Side-chain swaps in an antibody Fv directed at a DUF1844 protein

The site on this DUF1844 domain-containing protein, from an Acidobacteriota bacterium, posed a mixed chemical problem: a binder had to cover nonpolar helical surface and proline-rich loops while accommodating nearby charges of both signs. No binder was made or assayed, and all structures and outcomes were computed.

Target sequence: MADQPQITFTLFVLSLAASAEIHLGSLPPPGSDKPQPPNLKAASHLIEVLAMLKDKTSGNLDEDEERRVDSVLYDLRLRFVEASGGEKRVVEP

Starting Fv: VH: EVQLQQSGPELVRPGASMKISCKASGYTITSYSMNWVKQSHGKNLEWIGLIIPRYDYTSYNQKFKGKATLTVDKSSSTAYMELLSLTSEDSAVYYCARGAIYSLNSNYLKYWGQGTTLTVSS VL: QAVVTQESALTTSPGETVTLTCRSSTGAITTSDGVNWVQEKPDHLFTGLIGGTSIRLPGVPARFSGSLIGDKAALTITGAQTEDEAIYFCALNINFNFVFGGGTKLTVL

Folding the sequences together gives this model.
């Protein structure tokens, strides 16, 4: 099996990001042309998985990998807030 | 209806470069990948690579690294493949094909372009 | 890289059931190989039929089915029609990569 195509960190991160976006309602699920209503619990779990992967790989990513996972997490968290009702006021300082 | 309309046949000289276009319609280009396939001698298929417009990500078959460059113009819903330093071995029919971005091994190529015949001749 | 092997040609008749097979040089094909089946009709007309080993793609007639049989992947056409005369390629789909077989020319007489 040494001559099988190899997974890369970036490819794995992107596959997880796409799954989270399906649950956020920004991508249609496989076999459909229409996005589904958000499943915020599932989206939150996938964002948490990505955050855990970033933590566990700290110090072992090249610059492109690190920039990619950071960008993906930032974008997913922003879309999560938007999908959860978006414009709710945050009570804080 | 999903359609992938490719640019017409090309006759080019060895050493030149050329770019094949693939215009997508009937779906949102940023929700899918675009794959490129080479058909040699009217039979053998080889996967060249893919582009994922949503993430500005490309991946290539090792055989085609340095030979092919994949790009996309999101505003025109058009994917491109540029082939460099052409030789007679690059003479083939080239296809674009829509794929998914959701799974590592559940991808499928339902919709294909009509093909672009490239002839490299002195 | 895997070498994917298919029958070079098969002949069937309208109404018959025919099975095309796909074999990998690297071992038994499993569901993790993400097998695809694509059809090429004359003048480079390609369409995907099956993905993920057995999932019929939208608009594909019910007579087409995908499965695993022993160490091989299989495309079965139940009740072949004259319009099914075509070349059929299998492909392994691993980590977004595709590795195509050599194609089977199906003749329907």
């Amino acid at each position: 099996m040494a001559d099988q195509p190899q997974i890369t960190f970036t490819l794995f991160v992107l596959s997880l990001a796409a799954s989270a976006e399906i649950h956020l309602g920004s991508l249609p699920p496989p076999g459909s042309d229409k996005p589904q209503p958000p499943n915020l619990k599932a989206a939150s779990h996938l964002i948490e998985v990505l955050a855990m992967l970033k933590d566990k790989t700290s110090g072992n990513l090249d610059e492109d990998e690190e920039r990619r996972v950071d960008s993906v997490l930032y974008d997913l968290r922003l879309r999560f807030v938007e999908a959860s009702g978006g414009e709710k006021r945050v009570v804080e300082p | 209806e999903v359609q992938l309309q490719q640019s017409g046949p090309e006759l080019v000289r060895p050493g030149a470069s050329m770019k094949i276009s693939c215009k997508a319609s009937g779906y949102t280009i940023t929700s899918y990948s675009m794959n490129w396939v080479k058909q040699s001698h009217g039979k053998n298929l080889e996967w060249i690579g893919l582009i994922i417009p949503r993430y500005d990500y490309t991946s290539y078959n090792q055989k085609f690294k340095g030979k092919a460059t994949l790009t996309v113009d999101k505003s025109s819903s058009t994917a491109y493949m540029e082939l460099l330093s052409l030789t007679s071995e690059d003479s083939a029919v080239y296809y674009c094909a829509r794929g998914a971005i959701y799974s590592l091994n559940s991808n499928y190529l339902k919709y294909w372009g009509q093909g672009t015949t490239l002839t490299v001749s002195s | 890289q895997a070498v994917v092997t298919q029958e070079s040609a098969l002949t069937t008749s309208p109404g018959e059931t025919v099975t095309l097979t796909c074999r990998s040089s690297t071992g038994a094909i499993t569901t993790s190989d993400g097998v695809n089946w694509v059809q090429e009709k004359p003048d480079h007309l390609f369409t995907g039929l099956i993905g993920g080993t057995s999932i019929r793609l939208p608009g594909v007639p019910a007579r087409f089915s995908g499965s695993l049989i022993g160490d091989k992947a299989a495309l079965t056409i139940t009740g072949a029609q004259t319009e099914d005369e075509a070349i059929y390629f299998c492909a392994l789909n691993i980590n977004f990569n595709f590795v195509f077989g050599g194609g089977t020319k199906l003749t329907v007489l």

Numbering is sequential along each chain rather than by an antibody scheme. Binder residues are marked heavy-chain or light-chain, and unmarked numbered residues belong to the target. A script chose the swaps. Each variant was compared with its parent, the best design so far, and only improvements were carried forward.

The variant with phenylalanine in place of heavy-chain Tyr108, in CDR-H3, was predicted to associate about as readily as the parent. The tyrosine had grazed target Gly31, whereas phenylalanine lay against Pro30 and Gly31. The closer packing brought no evident benefit.

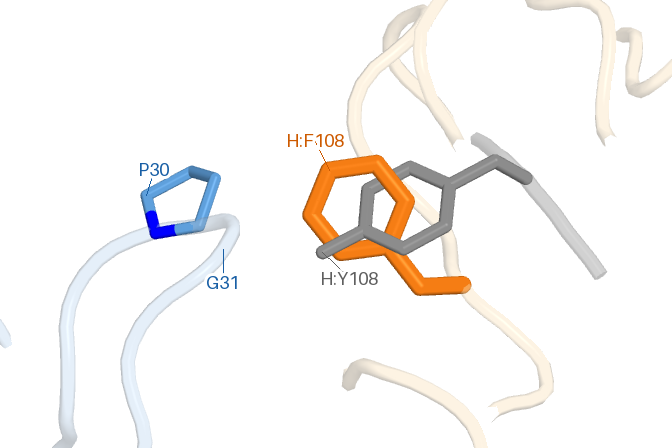
Phenylalanine (orange) in place of heavy-chain Tyr108 (gray), with target Pro30 and Gly31 (blue). These views use one predicted model apiece and draw its polar contacts as dashes; the text goes by what most predictions agree on, which may be fewer bonds.

Putting tyrosine in place of heavy-chain Leu104 and glycine in place of light-chain Asn97 was expected to make little difference to binding. The CDR-H3 leucine had covered Ile7, Leu11 and Ser15, but tyrosine found no lasting partner, and the CDR-L3 glycine lost most of the packing on Pro5. New heavy-chain contacts with Asp3 and Pro5 may have compensated.

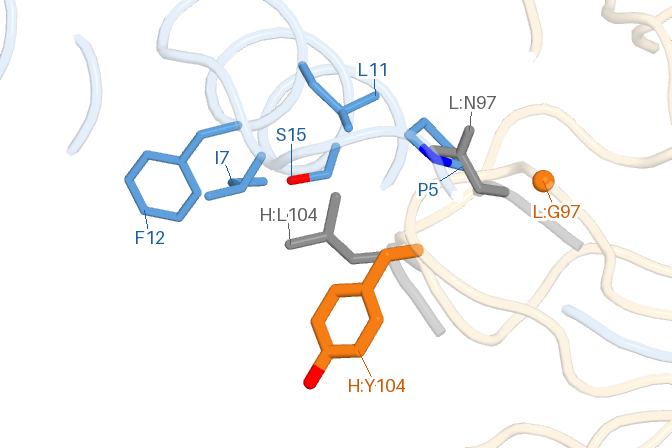
Tyrosine in place of heavy-chain Leu104 and glycine in place of light-chain Asn97, with target Pro5, Ile7 and Leu11.

Asparagine in place of heavy-chain Thr30, with glutamate in place of heavy-chain Arg54, left modelled binding much as it was. The CDR-H1 swap removed only a faint contact with Leu27. In CDR-H2, arginine had formed a salt bridge with Glu21 while lying near Arg79. Glutamate paired with Arg79 while lying near Glu21 and Asp75, apparently exchanging one balance of attraction and repulsion for another.

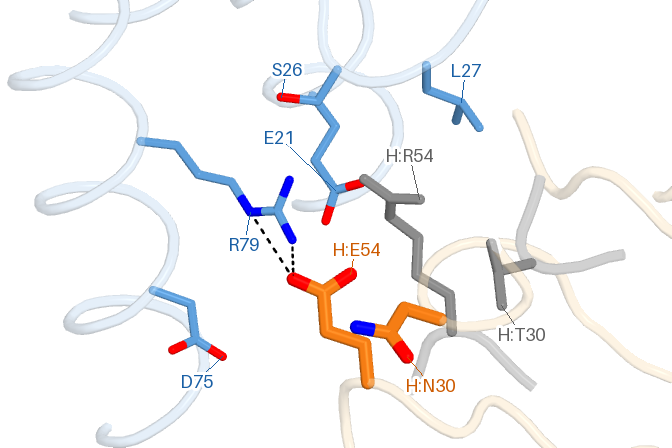
Glutamate in place of heavy-chain Arg54 and asparagine in place of heavy-chain Thr30, with target Glu21, Asp75 and Arg79.

With glutamine in place of heavy-chain Arg54 and isoleucine in place of heavy-chain Tyr55, predicted binding deteriorated. A hydrogen bond to Asp75 replaced the salt bridge. Isoleucine still reached Leu14 and Arg68 but, lacking a hydroxyl, lost the tyrosine's hydrogen bonds to Glu21 and the Ala18 backbone. Either swap could have been responsible.

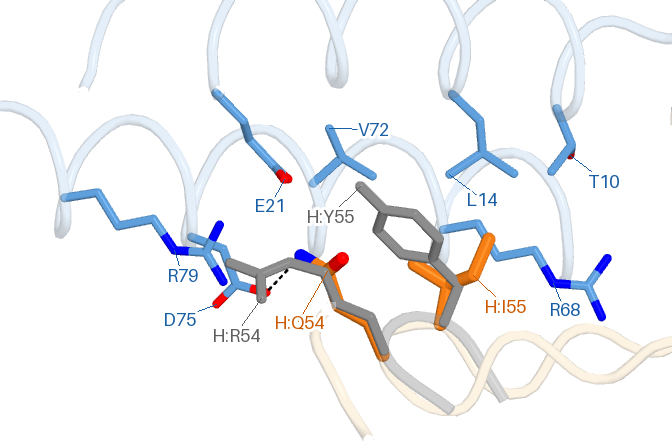
Isoleucine in place of heavy-chain Tyr55 and glutamine in place of heavy-chain Arg54, with target Leu14, Glu21 and Arg68 and the parent overlaid on the new pose.

Histidine in place of heavy-chain Arg54, with valine in place of heavy-chain Tyr57, was predicted to reduce affinity relative to the parent. Histidine hydrogen-bonded to Glu21 without a salt bridge. The tyrosine had spanned Thr10, Leu11 and Leu14 along the helix, whereas the shorter valine reached only Leu14.

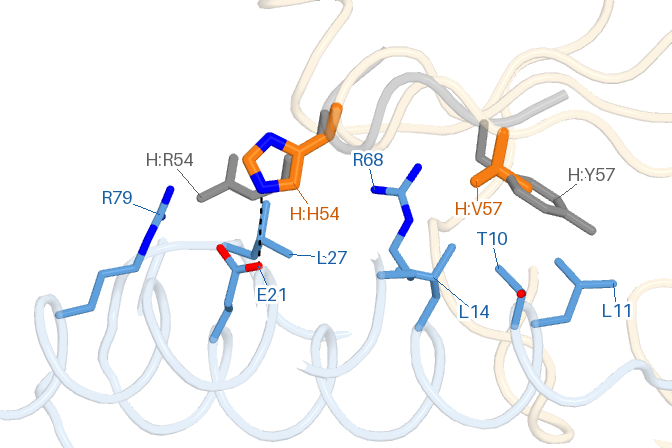
Valine in place of heavy-chain Tyr57 and histidine in place of heavy-chain Arg54, with target Thr10, Leu14 and Glu21.

Glycine in place of heavy-chain Leu104 was expected, if tested, to come out about level with the parent. Packing against Ile7, Leu11 and Ser15 disappeared without replacement, suggesting that the leucine had contributed little overall.

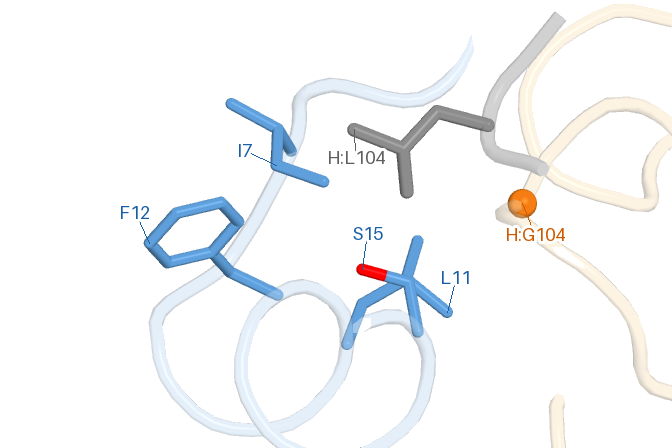
Glycine in place of heavy-chain Leu104, with target Ile7, Leu11 and Ser15.

The variant with valine in place of heavy-chain Ser31 and phenylalanine in place of heavy-chain Tyr102 was computed to associate roughly as readily as the parent. Valine settled against Leu27 and Pro28, which serine had only brushed. Phenylalanine kept Ile22 and Pro30 but lost the hydrogen bond to the Pro28 backbone, so gains and losses may have cancelled.

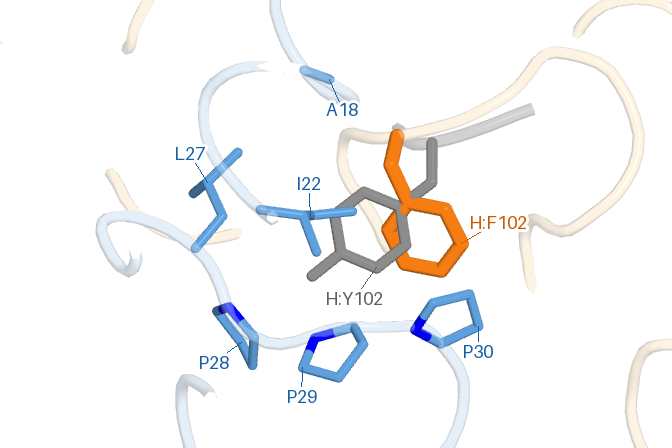
Phenylalanine in place of heavy-chain Tyr102, with target Ile22, Pro28 and Pro30.

Putting phenylalanine in place of both heavy-chain Tyr32 and heavy-chain Leu104 was expected to tighten binding, and this variant became the parent. The CDR-H1 ring traded a hydrogen bond to Asp33 for packing on Pro28, while heavy-chain Tyr111 took over bonding to Asp33. The CDR-H3 ring retained Ile7 and Ser15, and heavy-chain Tyr108 closed onto Pro30 and Gly31. Better coverage of the proline-rich loop was a plausible cause, although neither swap was isolated.

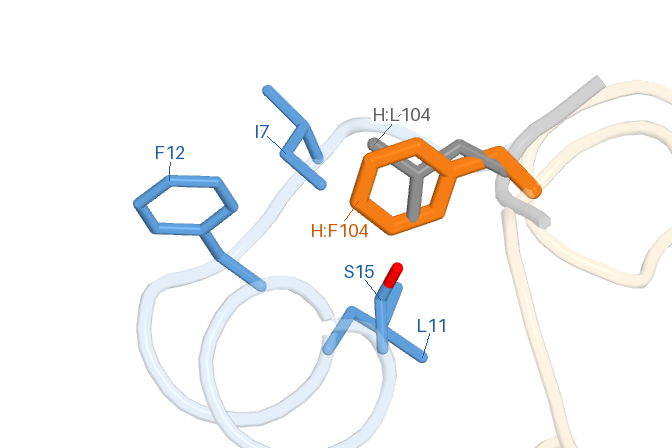
Phenylalanine in place of heavy-chain Leu104, with target Ile7, Phe12 and Ser15.

With serine in place of heavy-chain Ala100 and tyrosine in place of light-chain Asn95, predicted binding improved, and both were kept. The asparagine had hydrogen-bonded to the Pro5 backbone, whereas the broad tyrosine ring lay across Pro5, Gln6, Ile7 and Leu11. Neither alanine nor serine made steady contact, so tyrosine seemed the likelier contributor, though serine could have acted indirectly.

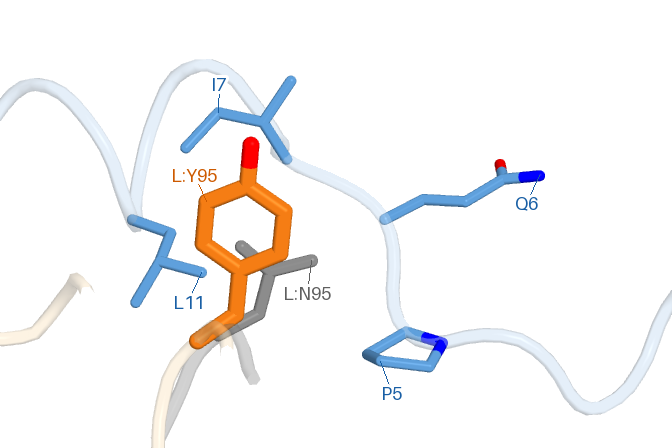
Tyrosine in place of light-chain Asn95, with target Pro5, Gln6, Ile7 and Leu11.

Leucine in place of heavy-chain Phe32, with isoleucine in place of heavy-chain Arg54, greatly weakened modelled binding. Leucine met Leu27 instead of Pro28. Isoleucine gave up the salt bridge and left a nonpolar group beside Glu21, Asp75 and Arg79, probably a poor match for that charged patch.

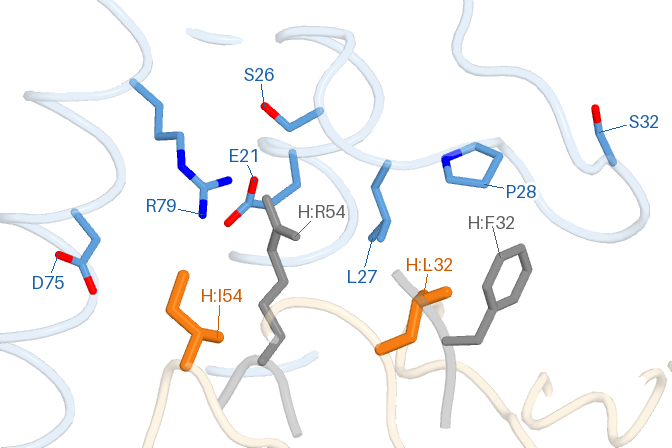
Isoleucine in place of heavy-chain Arg54 and leucine in place of heavy-chain Phe32, with target Glu21, Leu27 and Pro28.

Asparagine in place of light-chain Phe96 was predicted to enhance affinity and was carried forward. The ring had rested on Leu11, which asparagine scarcely reached, so local contacts did not explain the gain. Elsewhere, heavy-chain Phe32 met Asp33 and heavy-chain Ser100 met Pro30, possibly reflecting a better overall fit.

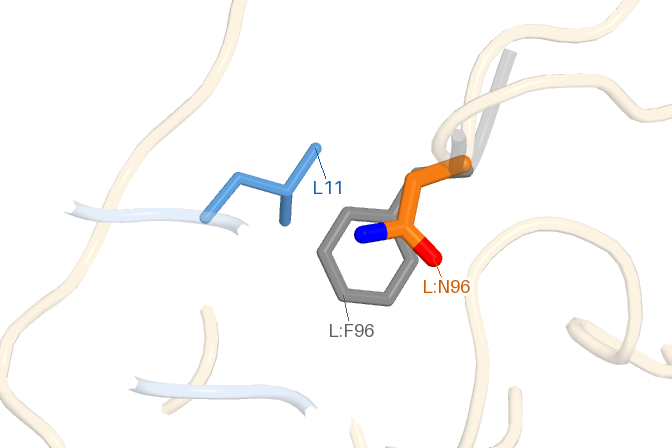
Asparagine in place of light-chain Phe96, with target Leu11.

Valine in place of heavy-chain Tyr55, with serine in place of heavy-chain Tyr57, was expected to fall far behind the parent if tested. Valine kept Leu14 but lost the hydrogen bonds to Ala18, Glu21 and Arg68. Serine surrendered the packing along Thr10, Leu11 and Leu14. Together, the small side chains apparently left the helix poorly covered.

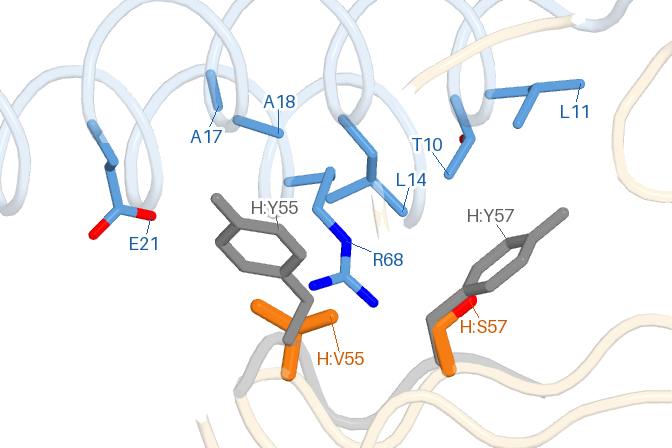
Valine in place of heavy-chain Tyr55 and serine in place of heavy-chain Tyr57, with target Leu14, Ala18 and Glu21.

The variant with histidine in place of heavy-chain Phe32 and threonine in place of light-chain Pro58 was predicted to associate less readily than the parent. The more polar ring only skimmed Pro28 and Asp33, where phenylalanine had packed. Asp33 also lost its contact with the CDR-L2 proline and its hydrogen bond from heavy-chain Tyr111, suggesting a looser hold on this loop.

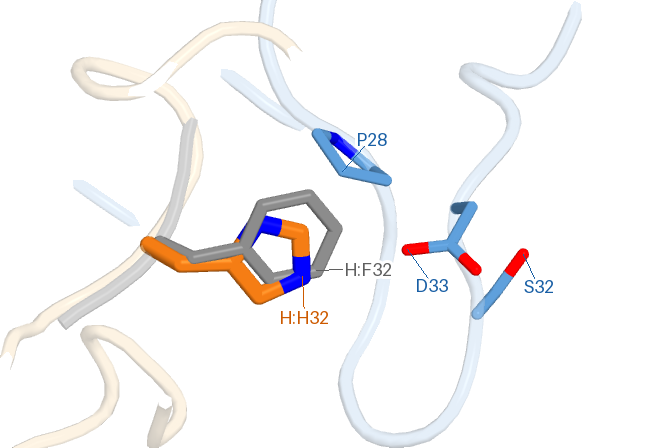
Histidine in place of heavy-chain Phe32, with target Pro28, Ser32 and Asp33.

Putting glutamine in place of heavy-chain Arg54 was expected to weaken binding. A hydrogen bond to Glu21 replaced the salt bridge, and the Leu27 packing and Ser26 backbone bond vanished. Because the earlier glutamate variant had held level while every neutral replacement accompanied a decline, a salt bridge to either Glu21 or Arg79 appeared to matter.

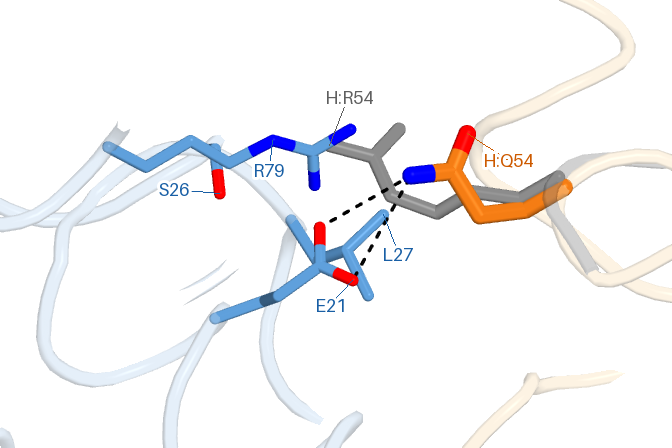
Glutamine in place of heavy-chain Arg54, with target Glu21, Ser26, Leu27 and Arg79.

With asparagine in place of heavy-chain Tyr108 and arginine in place of light-chain Tyr95, predicted binding deteriorated sharply. Asparagine only grazed Pro30 and Gly31, and arginine hovered along Ala2 to Gln6 instead of packing on Pro5 to Ile7. Flat aromatic rings pack well against proline, and losing them at both loops probably explained the decline.

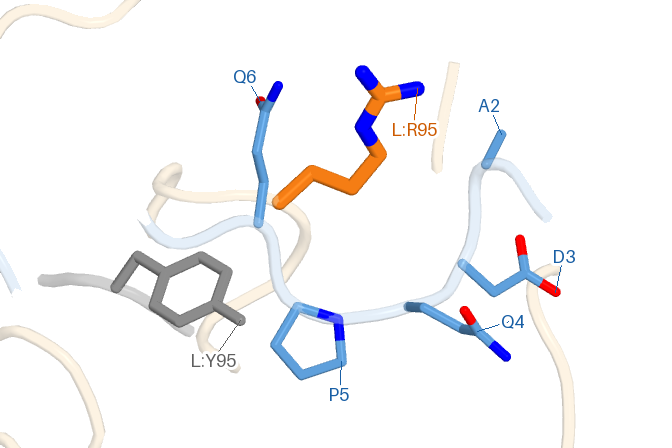
Arginine in place of light-chain Tyr95, with target Ala2 to Gln6 and the parent overlaid on the new pose.

Phenylalanine in place of heavy-chain Tyr102, with asparagine in place of light-chain Tyr95, was predicted to reduce affinity. Phenylalanine retained Pro30 but lost Ser19 and Ile22, while asparagine merely brushed Gln4 and Pro5. This again suggested a role for the light-chain ring, although the swaps were not separated.

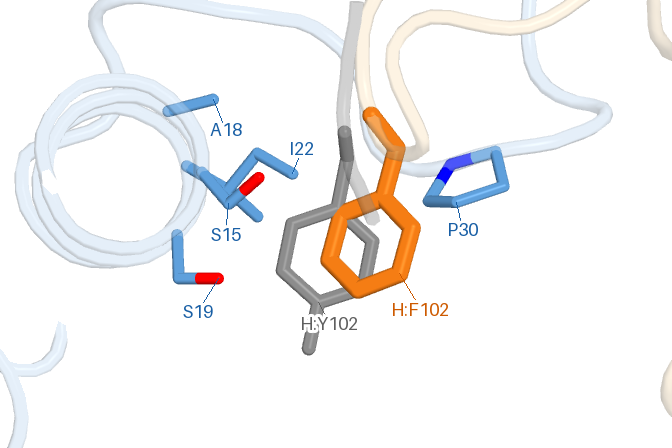
Phenylalanine in place of heavy-chain Tyr102, with target Ser19, Ile22 and Pro30.

The best design combined heavy-chain Phe32, Ser100 and Phe104 with light-chain Tyr95 and Asn96. It was predicted to bind far better than the starting Fv, through a confidently modelled interface.

Final Fv: VH: EVQLQQSGPELVRPGASMKISCKASGYTITSFSMNWVKQSHGKNLEWIGLIIPRYDYTSYNQKFKGKATLTVDKSSSTAYMELLSLTSEDSAVYYCARGSIYSFNSNYLKYWGQGTTLTVSS VL: QAVVTQESALTTSPGETVTLTCRSSTGAITTSDGVNWVQEKPDHLFTGLIGGTSIRLPGVPARFSGSLIGDKAALTITGAQTEDEAIYFCALNIYNNFVFGGGTKLTVL

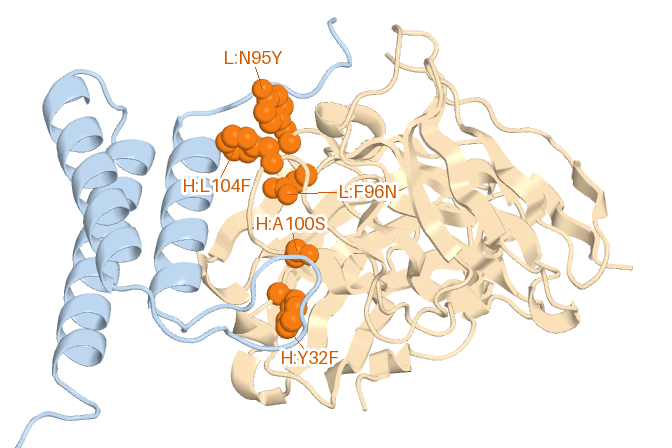
The final complex, with the target pale blue, the binder pale orange and the swapped side chains as orange spheres.

Overall, the predictions favored large aromatic side chains on both the helix and the loops. On the helix, they favored heavy-chain Tyr55 for packing and hydrogen bonding, heavy-chain Tyr57 for broad coverage, and a salt-bridging residue such as heavy-chain Arg54 beside Glu21 and Arg79. Around Pro28 to Asp33, the favored design used heavy-chain Phe32, Tyr102 and Tyr108 for packing, with heavy-chain Arg98 and Tyr111 as polar partners for the aspartate. Near Pro5, it used light-chain Tyr95.

Bulk was not favored everywhere, since light-chain position 96 did better with asparagine than phenylalanine and heavy-chain position 104 tolerated glycine. The predictions argued against neutralizing heavy-chain position 54, shrinking the CDR-H2 tyrosines, or replacing the proline-facing rings with smaller or more polar side chains, although most of that evidence came from paired swaps.